# Editing an antibody Fv against Halorussus cytidine deaminase

The N-terminal methionine of cytidine deaminase from Halorussus lay at one end of an acidic helix which, with neighbouring strands and loops, formed the site for an antibody Fv. All structures and binding changes described here were computed by a model, and none was observed experimentally.

Target sequence: MDELIDAAREVQDDAHVPYSDYPVGAALRTADGSVYVGCNIENANYSNSLHAEEVAIAEAVKEGHREFDALAVSSARRDGVTPCGMCRQTLAEFCDDDLPVVCDEGDDTTTYTLGQLLPDTITEEMLE

Starting Fv: VH: DVQLQESGPSLVKPSQTLSLTCSVTGDSIERSVWSWIRKFPGNRLEYMGYVFYRDLTFYNPSLKSRISITRDTSKNQYYLDLNSVTTEDTATYYCANLGKGYWGQGTLVTVSA VL: DIVLTQSPATLSVTPGNSVSLSCRASQSDFIRIHWYQQKSHESPRLLIKANSKLQSGIPSRFSGSGSGTDFTLSINSVETEDFGMYFCQQDLSNPPTFGGGTKLEIK

The two are predicted to dock like this:
Amino acid sequence: MDELIDAAREVQDDAHVPYSDYPVGAALRTADGSVYVGCNIENANYSNSLHAEEVAIAEAVKEGHREFDALAVSSARRDGVTPCGMCRQTLAEFCDDDLPVVCDEGDDTTTYTLGQLLPDTITEEMLE
Amino acid sequence: DVQLQESGPSLVKPSQTLSLTCSVTGDSIERSVWSWIRKFPGNRLEYMGYVFYRDLTFYNPSLKSRISITRDTSKNQYYLDLNSVTTEDTATYYCANLGKGYWGQGTLVTVSA
Amino acid sequence: DIVLTQSPATLSVTPGNSVSLSCRASQSDFIRIHWYQQKSHESPRLLIKANSKLQSGIPSRFSGSGSGTDFTLSINSVETEDFGMYFCQQDLSNPPTFGGGTKLEIK
């Protein structure tokens, strides 16, 4: 898990964040042990900005992965980073409620389950 | 089909540097954690360290500054250097990817005068 | 470091009987245990990932369970090919650590 935090910290330096100056990095581990990283990409219409977690999972899915075993999220600017509500819904599409999500809070890390972060998300069962 | 193969000397004298190579075939080393692990006589396993994404490393504090792990993605290889060895470093050395469950066959390295 | 304590150190069993191998962790929150088998002169083989996820190609007689600090590998109806060493491992925090192992041997 600490290796995912390190990757998330490293990749956040690649973020494109001219509007918020709030870089975020994410590292997602697939069930087979591969790691995919992402950083946020902002544009002037921030509702269409790409989130770090979504960039990571999009590349993993493009490479054929559908099962994941851990996620780390990091930002150097703010303590207590967690996936946003949109990212949580995207993660819920592929990930179980027990997925560990490690959030880098500066000097500390805090681990959540995806289920702890998702009490309000739409599940596949609700759509059936 | 993924294979990991350790190569290097089987005998090293005290105070020298132990250098091993792991050659990986069937998968790229770019996207995951690549580790060195050793097994002492008596079946105790010790995690030594890893090399990872953008050459990020972790080294077990028990090895202090004696350890270095590097990689060459163009050769799909990664390396262990363990400096200033003593007889206590006698072990079977494995390269491994723990997340994927891949292990090399292991190479016994004896440190002896 | 997270310490993993395996018990018993040696377990003798007659083929056909079932066994349970214990792994205890020195910390409880979010610990996930992976289980490996190592036969003589072979490399470790991943059996169970994240407490209970049986790996592809591993017989269904193997199962993992547990939470908190207490984790168990169960082998239902042991076969002669199952004898060897079993290790638990954690990757929550660096350094990753292994248990001391349980030797499963024929009674």

Heavy- and light-chain residues carry the prefixes H: and L:, and target residues carry none. Numbering is sequential along each chain.

In the starting model, CDR-H2 lay along the helix from E3 to D14, CDR-H1 paired with the strand backbone at V35, and CDR-H3 met D32 to S34. CDR-L3 engaged M1 and D2, while CDR-L1 reached P100 and T111 to T113. Each trial was compared with the working design, the best one up to that point.

## Trial 1: H:R31S/H:G99D/L:F30I

These edits left predicted binding about the same, and none was kept. In CDR-H1, H:S31 retained the backbone hydrogen bond to V35 but lost arginine's contacts with Y36 and E59. In CDR-H3, H:D99 formed a salt bridge with R29 while sitting close to the like charge of E3. In CDR-L1, L:I30 reached T111 and Y112 but no longer T113. Gains and losses may have cancelled.

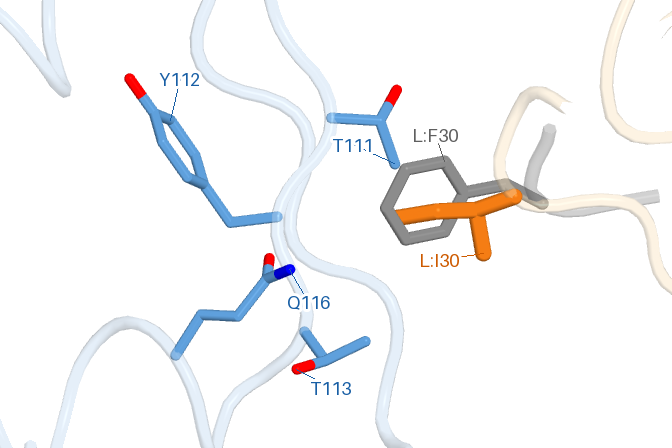
L:F30I beside T111, Y112 and T113, with the old side chain gray, the new one orange and target residues blue. Here and below, any dashes link polar atoms that lie close in one sampled model; the description keeps to bonds found in a majority of the models.

## Trial 2: H:Y53Q/L:R32K

The pair was predicted to bind far worse and was discarded. H:Y53 had covered A7, E10 and V37, while L:R32 had touched P100 and hydrogen-bonded to the D69 backbone. The model could not place the variant reliably, so its contacts were unknown. Loss of the broad ring or of arginine's reach could have been responsible.

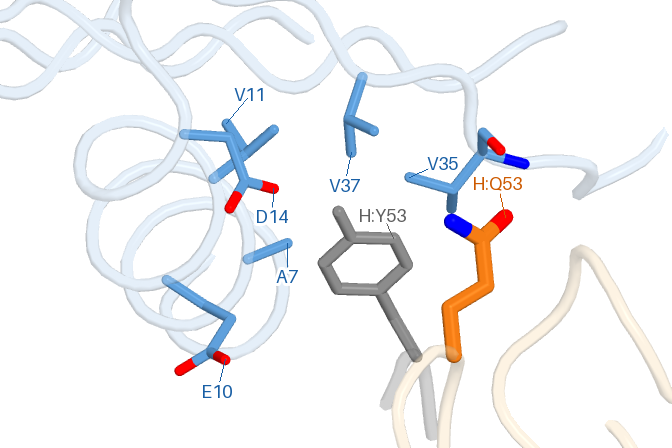
H:Y53Q with A7, E10 and V37.

## Trial 3: H:Y53G/L:F30L/L:N94E

By the model, this variant was much less likely to bind, and its position on the target was uncertain. Glycine removed the side chain covering A7 and V37, and leucine replaced the ring against T111 to T113. Glutamate put a negative charge where L:N94 of CDR-L3 had met D2, plausibly causing repulsion. The working design stood.

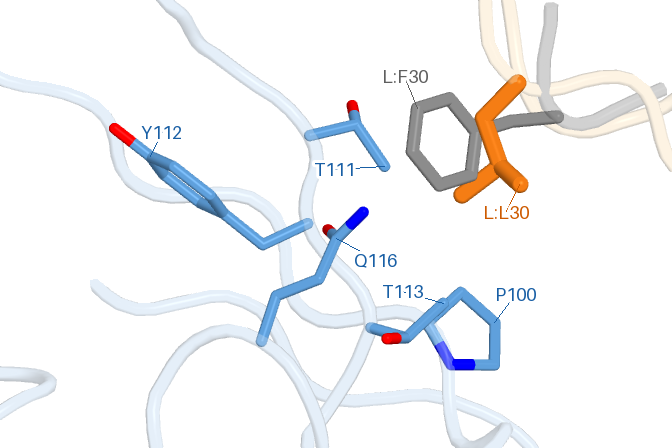
L:F30L with T111, Y112 and T113.

## Trial 4: H:Y50L/H:Y53F/L:N94H

The predicted effect was negative, and the edits were dropped. H:L50 still touched E3, and H:F53 preserved tyrosine's contacts with A7, E10 and V37. L:H94, however, lost the backbone hydrogen bond to D2 and only grazed that residue. Elsewhere, H:F52 left V35 and H:V33 left E3, suggesting a shift that new contacts did not offset.

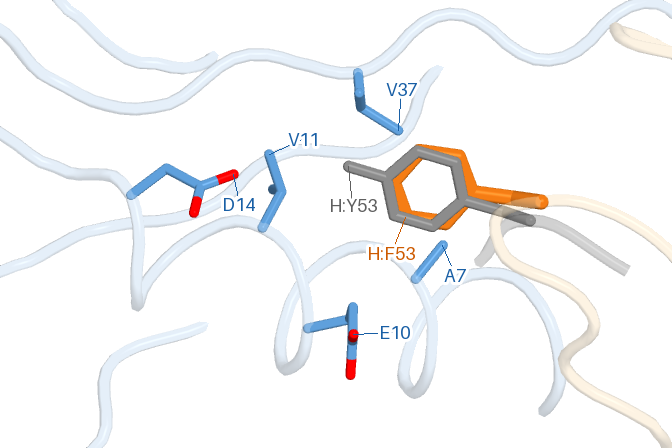
H:Y53F with A7, E10 and V37.

## Trial 5: H:R54I/L:L92P

Predicted binding fell sharply, so neither edit was retained. H:R54 had lain against E10 and formed a salt bridge with D14, which isoleucine cannot do. L:L92 had only brushed M1 and D2, but proline could have distorted CDR-L3. No dependable complex emerged to distinguish these explanations.

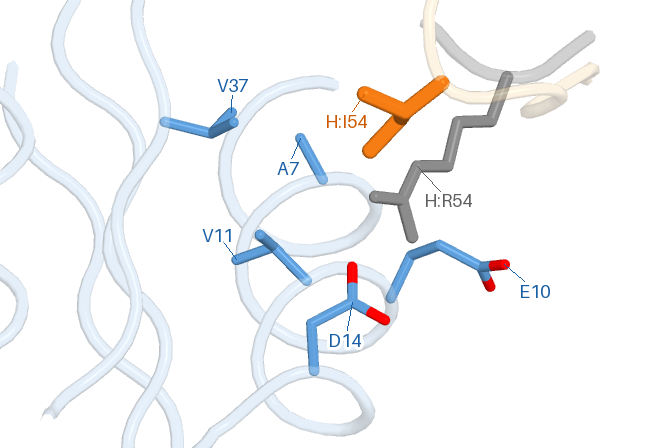
H:R54I with E10 and D14.

## Trial 6: H:R31Y/H:Y53M/L:N94F

This combination was far less likely to bind, by the model, and was set aside without a trustworthy structure. It removed the charge that H:R31 had paired with E59, exchanged the H:Y53 ring for a flexible chain, and put a nonpolar ring where L:N94 had met the acidic D2. Any of these could have contributed.

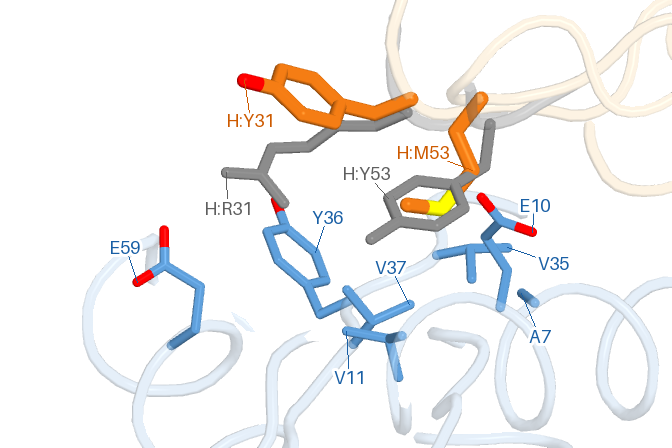
H:Y53M and H:R31Y with A7, E10, V35, Y36, V37 and E59.

## Trial 7: H:F52W/L:R32M

The predicted effect was strongly negative, and the working design was unchanged. H:F52 had fitted against E3, A7 and V35, between helix and strand, where tryptophan may have been too large. Methionine also lacked the side-chain donors with which L:R32 could reach the D69 backbone. The variant's placement was too uncertain to test either idea.

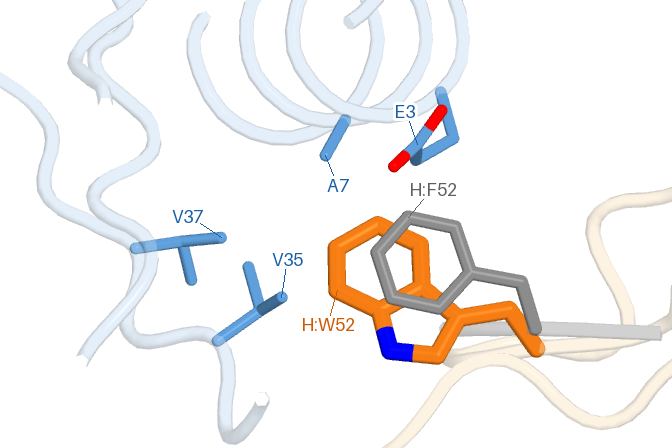
H:F52W with E3, A7 and V35.

## Trial 8: H:V33I/L:L92F/L:N94S

The variant was predicted to bind worse and was not adopted. H:I33 stayed against E3, and L:S94 kept the backbone hydrogen bond and contact with D2. L:F92 gained a backbone hydrogen bond to M1 and rested against M1 and T111. These preserved or improved contacts did not explain the decline.

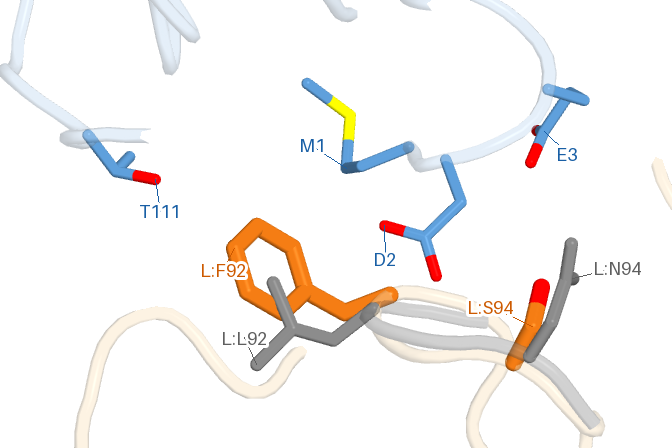
L:L92F and L:N94S with M1, D2 and T111.

## Trial 9: H:R31N/H:G99H

This pair was more likely to bind, by the model, and became the working design. H:N31 kept the V35 backbone bond while giving up Y36 and E59. Where glycine had made little contact, H:H99 hydrogen-bonded to both E3 and R29. Histidine can donate and accept hydrogen bonds, which may suit these oppositely charged neighbours. H:S32 also gained a bond to the G33 backbone and L:R32 a salt bridge with D69, although H:K100 lost its bridge to D32.

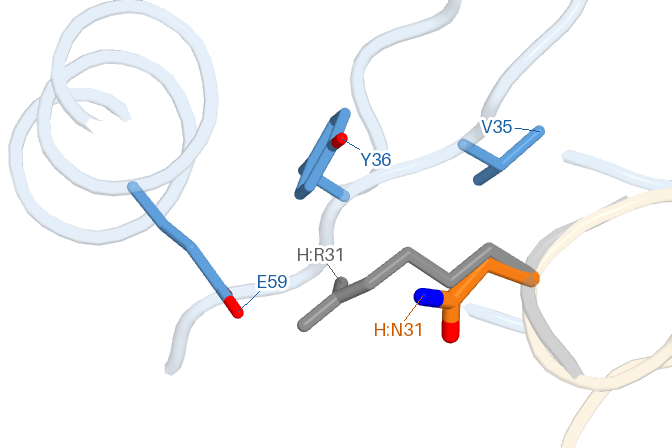
H:R31N with V35, Y36 and E59.

## Trial 10: H:V33P/L:D91R

Binding was predicted to be much worse, and both edits were rejected. H:P33 largely withdrew from E3 and may have strained CDR-H1. L:R91 kept the backbone bond to M1, but brought a positive charge near R29, the salt-bridge partner of L:D91 in the starting model. L:R32 also lost its bridge to D69.

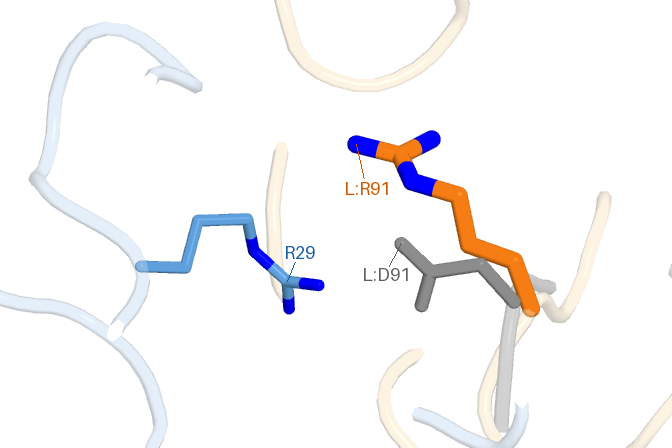
L:D91R with R29.

## Trial 11: H:N31Q/H:S32T/L:F30S

The model rated this variant less likely to bind, and it was not pursued. The conservative heavy-chain edits preserved the bonds to the V35 and G33 backbones. L:S30 gave up phenylalanine's packing against T111 and Y112, and L:L92 lost contact with M1. Reduced light-chain packing was the likeliest cause, although it was not isolated.

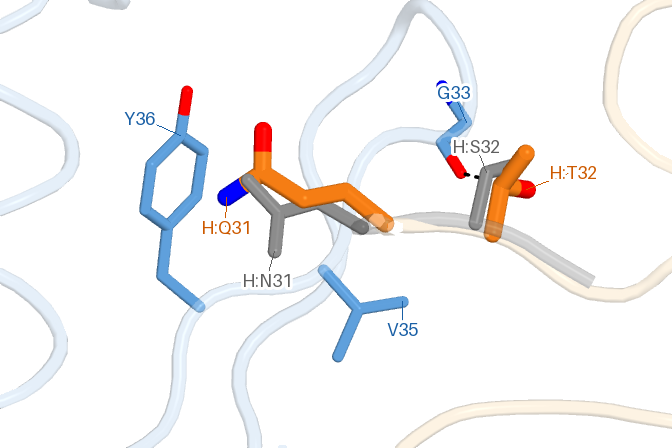
H:N31Q and H:S32T with G33, V35 and Y36.

## Trial 12: H:N31R

This reversion was essentially neutral for predicted binding, and H:N31 stayed. Arginine regained Y36 and the E59 salt bridge, while H:S32 lost its bond to G33. The V35 backbone bond persisted with either side chain. Because this variant differed from the start only by H:G99H, it pointed to histidine as the main source of the gain in trial 9.

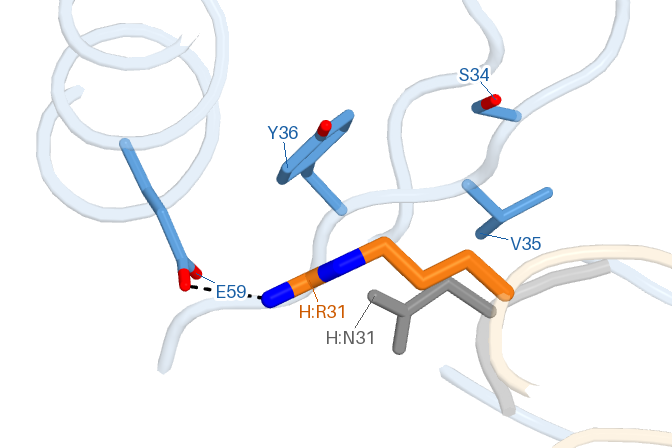
H:N31R with V35, Y36 and E59.

## Trial 13: L:D91T/L:L92R/L:P96Y

These CDR-L3 edits had a positive predicted effect and were all carried forward. L:T91 kept the M1 backbone bond without needing a charge. L:R92 stayed against M1 and added hydrogen bonds to its backbone and to T111. L:Y96 hydrogen-bonded to E3, where proline had made no steady contact. L:F30 also reached P100 and L:K53 paired with E67, while H:H99 lost its bond to R29. The added polar contacts probably helped, but no single edit could be credited.

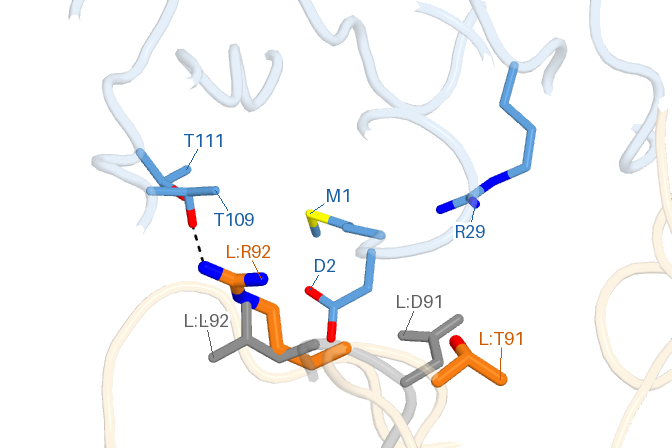
L:L92R and L:D91T with M1, D2, R29 and T111.

## Trial 14: H:Y50R/L:R92S/L:N94R

The variant was predicted to bind far worse and was abandoned. Arginines replaced H:Y50 beside E3 and L:N94 beside D2, while serine shortened the side chain that had spanned M1 and T111. The model found no convincing arrangement of the complex. Added positive charge was evidently insufficient here, even beside acidic residues.

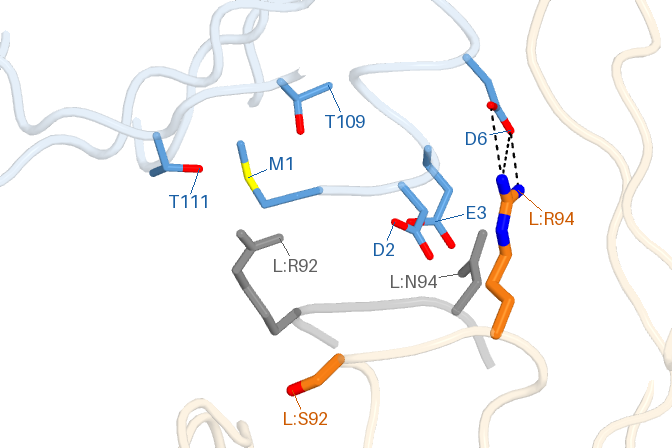
L:N94R and L:R92S with M1, D2, E3 and T111.

## Trial 15: L:R92W

Tryptophan made the Fv more likely to bind, by the model, and was kept. L:W92 retained the M1 backbone bond and traded the T111 hydrogen bond for packing across M1, P100, V102 and T111, while L:F30 left P100. This lone edit suggested that a broad ring suited the largely nonpolar patch better than arginine. Phenylalanine in trial 8 had not reached P100 or V102, and its effect could not be separated from the accompanying edits.

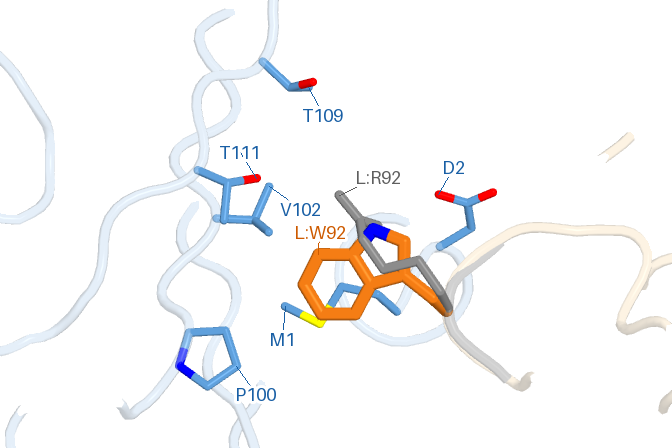
L:R92W with M1, P100, V102 and T111.

## The resulting design

The best design carried H:R31N/H:G99H/L:D91T/L:L92W/L:P96Y. It was predicted to bind far better than the starting Fv, with a confidently modelled interface.

Final Fv: VH: DVQLQESGPSLVKPSQTLSLTCSVTGDSIENSVWSWIRKFPGNRLEYMGYVFYRDLTFYNPSLKSRISITRDTSKNQYYLDLNSVTTEDTATYYCANLHKGYWGQGTLVTVSA VL: DIVLTQSPATLSVTPGNSVSLSCRASQSDFIRIHWYQQKSHESPRLLIKANSKLQSGIPSRFSGSGSGTDFTLSINSVETEDFGMYFCQQTWSNPYTFGGGTKLEIK

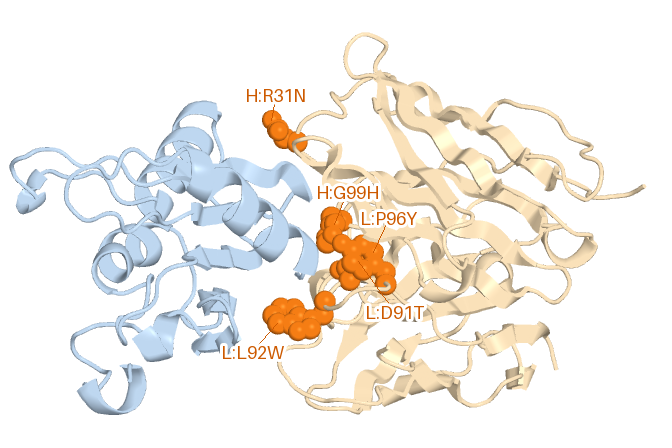
The whole final complex, with the target pale blue, the binder pale orange and side chains that differ from the start as orange spheres.

## What the predictions favored

The clearest predicted preferences were for a large aromatic, L:W92, over M1, P100, V102 and T111, and for H:H99 between E3 and R29. A further hydrogen bond to E3 from L:Y96 accompanied an improvement. Backbone pairing with M1 and V35 survived several side-chain changes, and asparagine and arginine served about equally at H:31.

Along the helix, the predictions favored retaining the rings of H:Y50, H:F52 and H:Y53, with the positive H:R54 facing D14. On the light chain, they favored keeping L:F30 against T111 to T113, L:R32, and the small polar L:N94 beside D2.

Changes to avoid included removing the ring at H:53, enlarging H:52, introducing proline at H:33 or L:92, and placing arginine at L:91 near R29. These cautions came from combined edits and were therefore less certain. Overall, the model favored well-fitted rings and specific hydrogen bonds over simply adding positive charge to face an acidic surface.